Scientist: The surface this nanobody covers is a patch of helix and strand, part hydrophobic and part polar, on a ferrous iron transporter FeoA-like domain-containing protein from Chloroflexota.

The target sequence is: MIPVAVMNLSMAASGEKVRMVSIQGGHELRKRLADLGLNIGEEVYVIQVACDGPMLLGVKDSRLAIGRGMAHKIMVEPA

The starting nanobody is: EVKLVESGGGLVQPGGSLRLSCAASGFTFSNYLMGWYRQTPGKQRDLVADILNDITIRYGDSVKGRFTISRDNTKNTVYLQMNSLKPEDTAVYYCARIDLTSSGLRYYWGQGTQVTVSS

Predicted structure:
Amino acid sequence: MIPVAVMNLSMAASGEKVRMVSIQGGHELRKRLADLGLNIGEEVYVIQVACDGPMLLGVKDSRLAIGRGMAHKIMVEPA
Amino acid sequence: EVKLVESGGGLVQPGGSLRLSCAASGFTFSNYLMGWYRQTPGKQRDLVADILNDITIRYGDSVKGRFTISRDNTKNTVYLQMNSLKPEDTAVYYCARIDLTSSGLRYYWGQGTQVTVSS
């Protein structure tokens, strides 16, 4: 059985560590996310997933809330 | 409700200093990117600085080396230390919470505080 390796960040659960694979969005948004530590290839820790609320991520020893719509545009793989 | 209240603006001579403060409430402050923007009449709001943490900080080109952004997560406050002020720094300064959305950046603004640099 071959597991699904890539998923939307919005599908990740609290406590998961994931690796950034791609970002669907304009160049400017992708650059801003990269500057904040959401670079392709970087590991991101999912701290909290709230129903109908933002996802809370651990990024470079900081926390960053992102909306679920943005999380849907970010592809990740298990780290 | 997201609420941002700026203070510390005023009239200052060229070469002087001011420290702006922004008190935040209505959200978990430490989880969000915060920043300072400024606006002169008839123009767009321009980035002055934004900050996620003490190593993830961005400055506008015209203020690098003169302005310092900082935040205190225990007081839900973001600061802007402005040194070596010039007449061109005259503007209304706005505190912002900056949300990263699929369509770009979304801002929640304070009411603004006037900074005037004049002889």

How should I read the comparisons?

Colleague: Every structure and binding outcome here is a computed prediction, and none comes from an experiment. Each trial mutates the working design, meaning the best nanobody so far, and is compared with it. Numbering runs sequentially along each chain, without an antibody scheme.

Scientist: What does N53S in CDR2 do?

Colleague: It ranks better and becomes the working design. Serine keeps the hydrogen bond to target S62 but gives up asparagine's packing there. Binder I55 gains contact with target D61, while binder L100 leaves target L64. The smaller side chain may let CDR2 settle more comfortably.

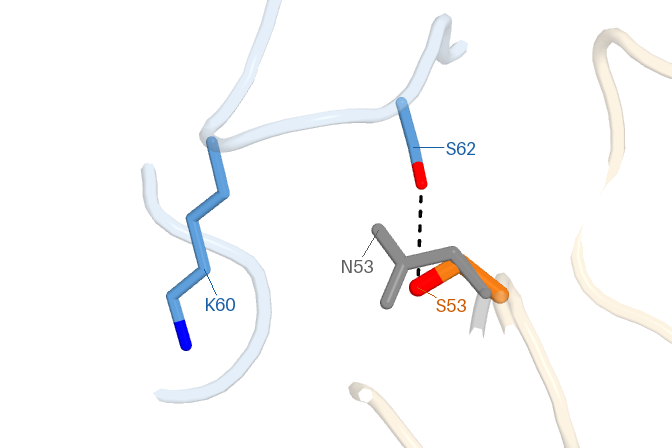
N53S beside target K60 and S62, with the old side chain gray, the new one orange and target residues blue. Here and below, any dashes link polar atoms that lie close in one sampled model; the text goes by what most predictions agree on, which may be fewer bonds.

Scientist: And Y32M in CDR1?

Colleague: It is predicted to weaken binding greatly. Tyrosine rests against target A65, whereas the methionine variant cannot be placed reliably. A flexible chain may be a poor substitute for the flat ring.

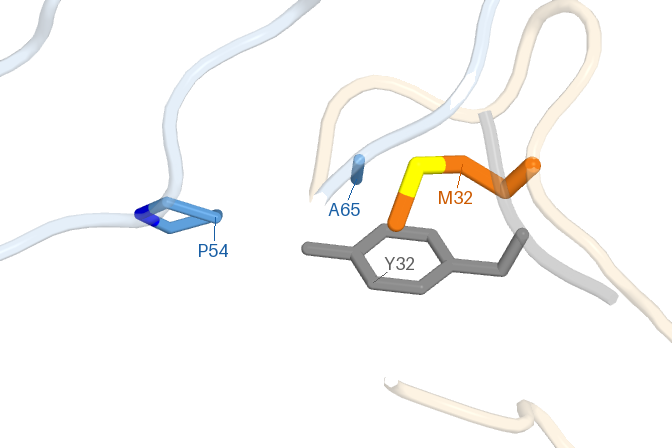
Y32M with target P54 and A65.

Scientist: What about L52G in CDR2?

Colleague: That ranks far worse. Leucine lies against target L36, S62 and L64, and with glycine no dependable pose emerges. Removing the side chain probably empties a hydrophobic contact and loosens the loop.

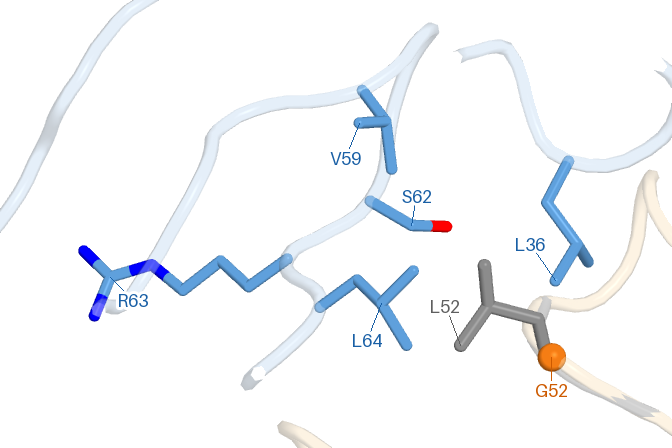
L52G laid onto the earlier pose, with target L36, V59, S62, R63 and L64.

Scientist: How does D54G+Y107P fare?

Colleague: The pair is predicted to boost binding, and both mutations are kept. Neither position, in CDR2 and CDR3 respectively, holds a steady target contact before or after. Binder L100, however, trades target L29, R32 and L33 for L64, I66 and a backbone hydrogen bond with G67. Glycine's flexibility or proline's rigidity may reshape the loops, but neither can be credited alone.

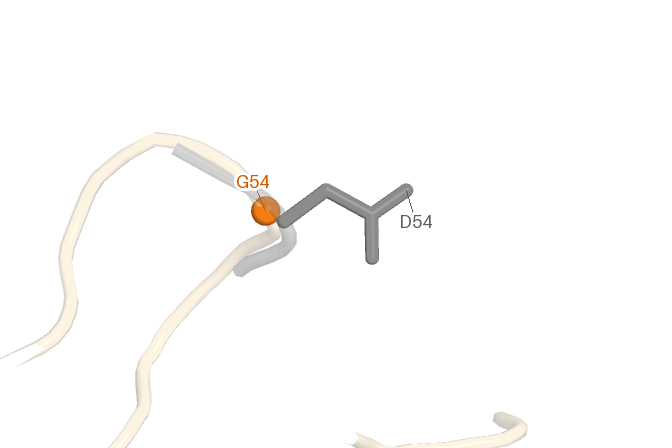
D54G, with no target residue near enough to draw.

Scientist: What happens with R58K in CDR2?

Colleague: It is predicted to strengthen binding and joins the working design. Both side chains press against target R32, putting positive charges close together. Lysine may tolerate that better, though the unchanged contacts don't explain the gain.

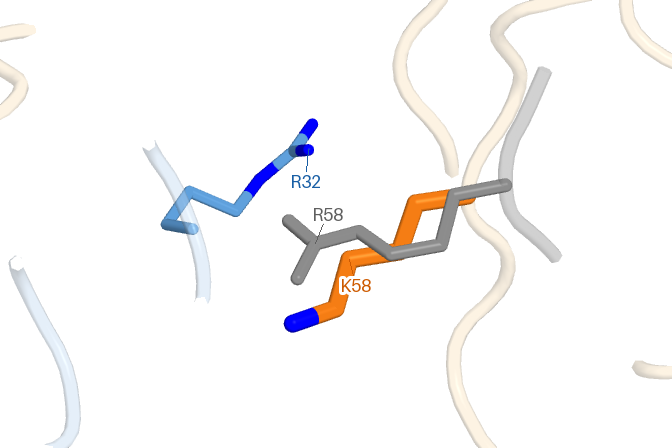
R58K next to target R32.

Scientist: And L52T?

Colleague: It ranks worse. Threonine hydrogen-bonds to target S62 but forfeits leucine's packing on target L36, S62 and L64. Binder N31 and S53 gain hydrogen bonds to target R63, and binder G54 to target S62, while binder T56 and L100 lose target L36 and M70 respectively. The polar gains apparently cannot repay the lost hydrophobic contact.

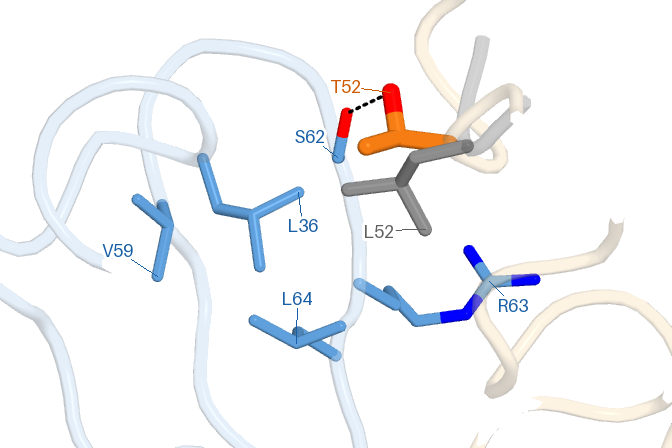
L52T among target L36, V59, S62, R63 and L64.

Scientist: What does L100T do in CDR3?

Colleague: It is predicted to diminish binding sharply. In the working design, leucine touches target L33 again, along with L64, I66 and M70, and its backbone bonds to target G67. Threonine only grazes target Q48 in a shifted pose, and binder S102 loses its backbone hydrogen bond to target K73. This suggests leucine anchors the loop.

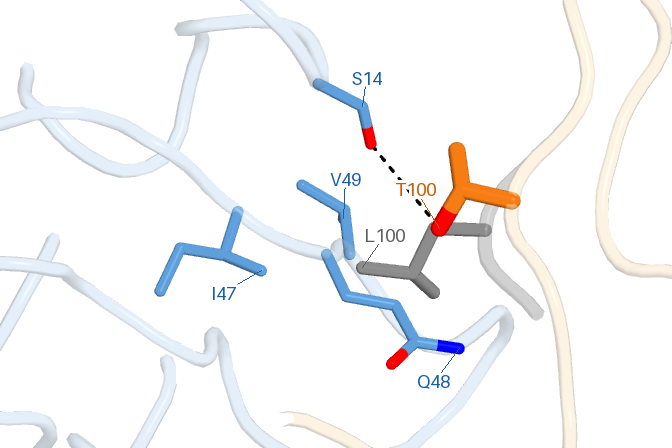
L100T with the old binder laid onto the new pose, near target S14, I47, Q48 and V49.

Scientist: How about N31G in CDR1?

Colleague: That one ranks far worse. Asparagine leans on target L56 and makes a backbone hydrogen bond with target A65, while glycine holds no lasting contact. Even a backbone bond may need a side chain to steady it.

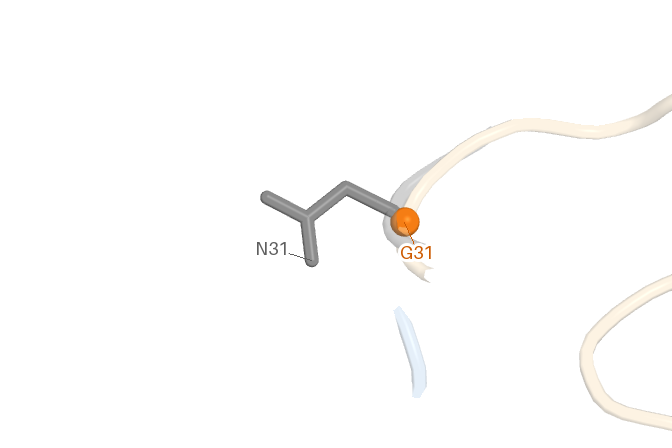
N31G with the old binder laid onto the new pose and no target residue near enough to draw.

Scientist: And T56N+T101G?

Colleague: Together they are predicted to weaken binding. Position 56 in CDR2 still meets target L36, which binder L100 now reaches too. Position 101 in CDR3 goes from brushing target M70 to brushing G69 and M70. These contacts leave the loss unexplained.

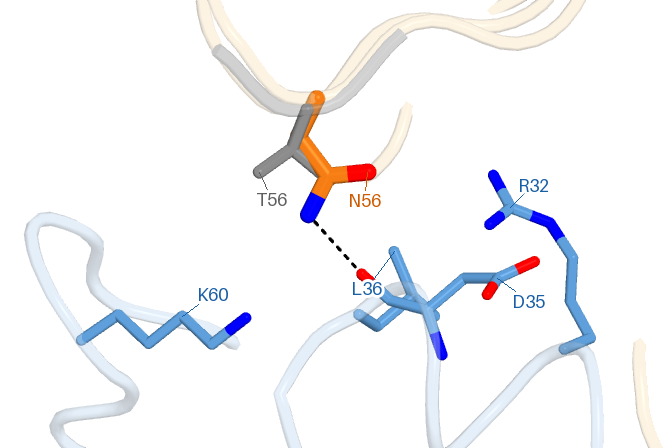
T56N with target R32, D35, L36 and K60.

Scientist: What comes of Y32L+L52M?

Colleague: It ranks much worse. The original residues cover target A65, L36, S62 and L64, but the variant has no trustworthy placement. Both replacements are hydrophobic, so shape may matter too, although their effects can't be separated.

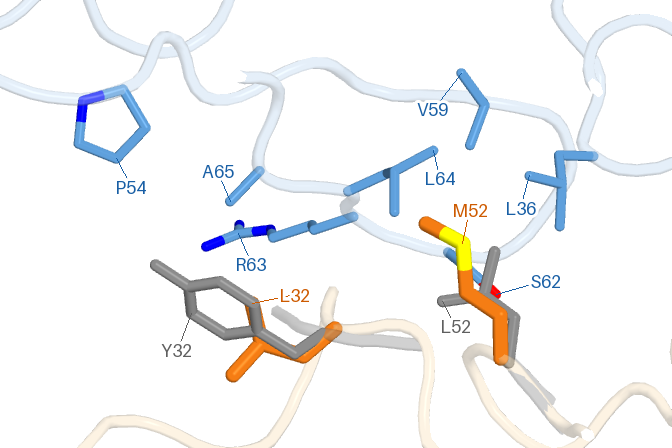
Y32L+L52M laid onto the earlier pose, with target residues including L36, P54, S62, L64 and A65.

Scientist: What about L105Y in CDR3?

Colleague: The mutation is predicted to diminish binding greatly. Leucine and tyrosine both sit against target R32, so the contacts offer no clear reason. The larger ring may simply fit less well.

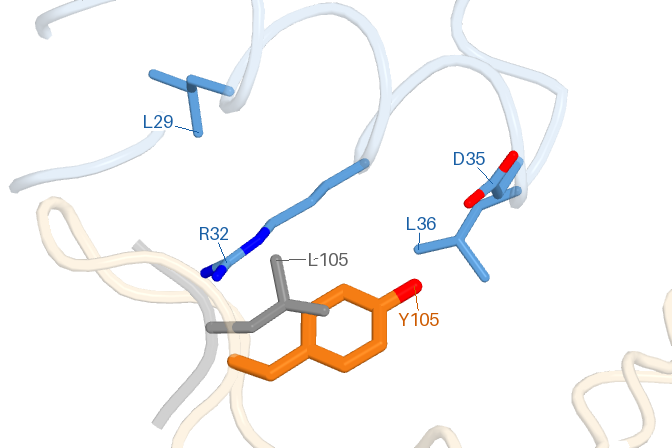
L105Y beside target L29, R32, D35 and L36.

Scientist: And N31S+T101L?

Colleague: This pair ranks far worse. Serine preserves the backbone bond with target A65 but loses target L56, and the new leucine only skims target G67 and M70. The pose moves, and binder L100 loses target M70. Lost packing at position 31 would fit the N31G result, but either mutation could contribute.

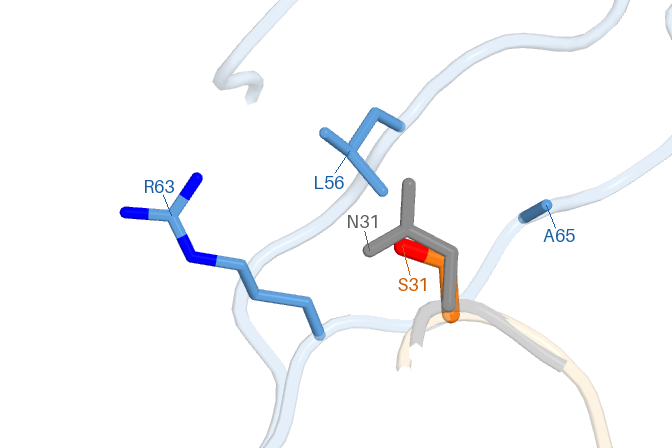
N31S with target L56, R63 and A65.

Scientist: How does S53N+K58R compare?

Colleague: Restoring those starting residues is predicted to weaken binding. Binder S53 by now hydrogen-bonds to target D61, and asparagine bonds to target S62 instead. Position 58 stays against target R32, and binder L100 gains target L36. The loss agrees with the earlier single mutations.

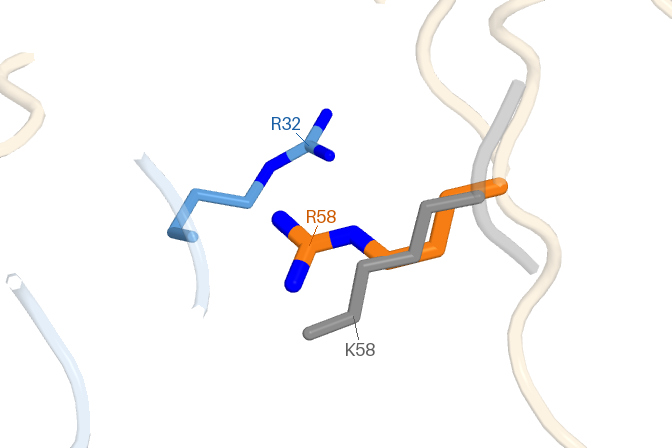
K58R next to target R32.

Scientist: What does S30V+Y32W do in CDR1?

Colleague: It ranks worse. Position 30 barely reaches target R63 either way, while tryptophan keeps target A65 and adds P54. Binder I57 gains target D35 and L36 as binder T56 loses L36. Added contact need not mean a better fit, and neither mutation is tested alone.

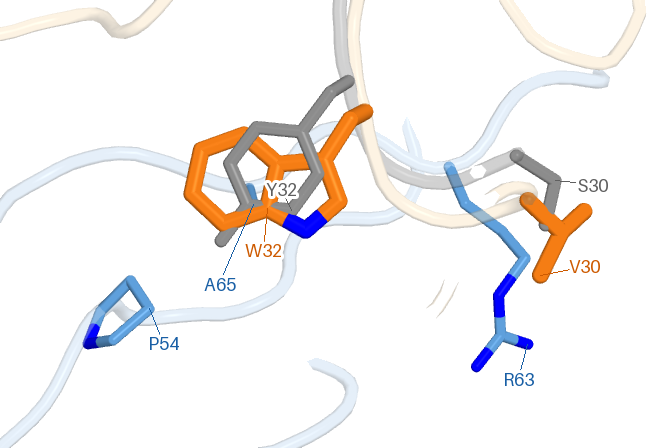
S30V+Y32W with target P54, R63 and A65.

Scientist: And L33I+I55K?

Colleague: They are predicted to weaken binding markedly. In CDR1, isoleucine keeps target L36 and adds L64. In CDR2, lysine loses the packing on target D61 and forms no steady salt bridge despite the opposite charge. Target L36 gains binder I57 and L100 but loses binder T56. Either altered branching at 33 or lost packing at 55 could be responsible.

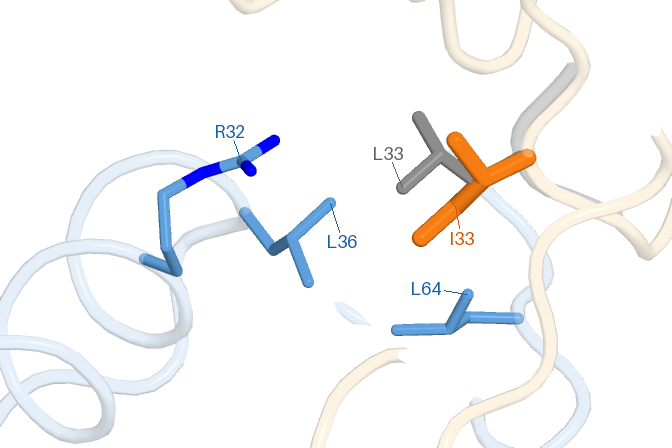
L33I among target R32, L36 and L64.

Scientist: What about S30D+T101L?

Colleague: It ranks worse. Aspartate, like serine, only brushes target R63, and leucine grazes target G67 and M70 where threonine grazes M70. Such faint contacts don't account for the decline.

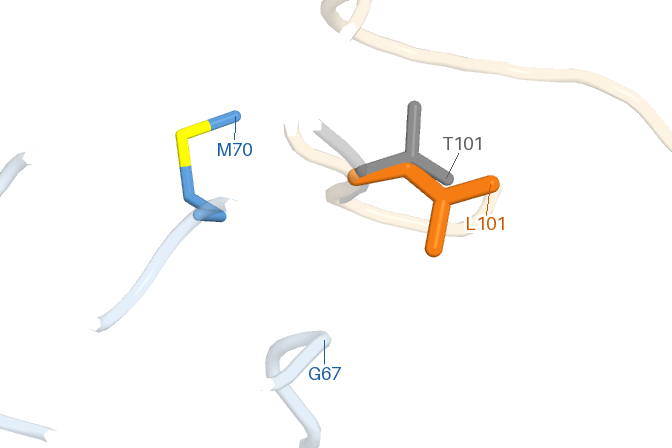
T101L near target G67 and M70.

Scientist: Which design comes out best overall?

Colleague: The one carrying N53S+D54G+R58K+Y107P. It ranks far better than the start, with a confidently predicted interface.

Its sequence is: EVKLVESGGGLVQPGGSLRLSCAASGFTFSNYLMGWYRQTPGKQRDLVADILSGITIKYGDSVKGRFTISRDNTKNTVYLQMNSLKPEDTAVYYCARIDLTSSGLRPYWGQGTQVTVSS

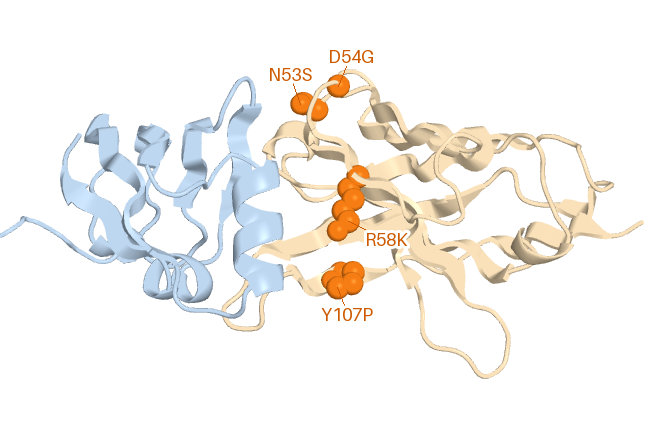
The whole final complex, with the target pale blue, the binder pale orange and side chains that differ from the start as orange spheres.

Scientist: So what does this target want from a binder?

Colleague: The predictions favor leucine at binder 52, against target L36 and L64, and at binder 100, against target L33, L64, I66 and M70. They favor binder N31 on target L56 and binder Y32 on target A65, with backbone hydrogen bonds from binder 31, 100 and 102 to target A65, G67 and K73.

Around target R32, the best design has a salt bridge from D50, leucine at 105 and lysine rather than arginine at 58. Its L33 and T56 cover target L36, while its small polar S53 and hydrophobic I55 meet target D61. Binder G54 and P107 are favored as a pair, perhaps through loop shape.

The predictions argue against small or polar replacements for the leucines at 52 and 100, glycine at 31, methionine at 32 and tyrosine at 105. They also discourage trading hydrophobic packing for hydrogen bonds, or adding a charge merely because its opposite lies nearby.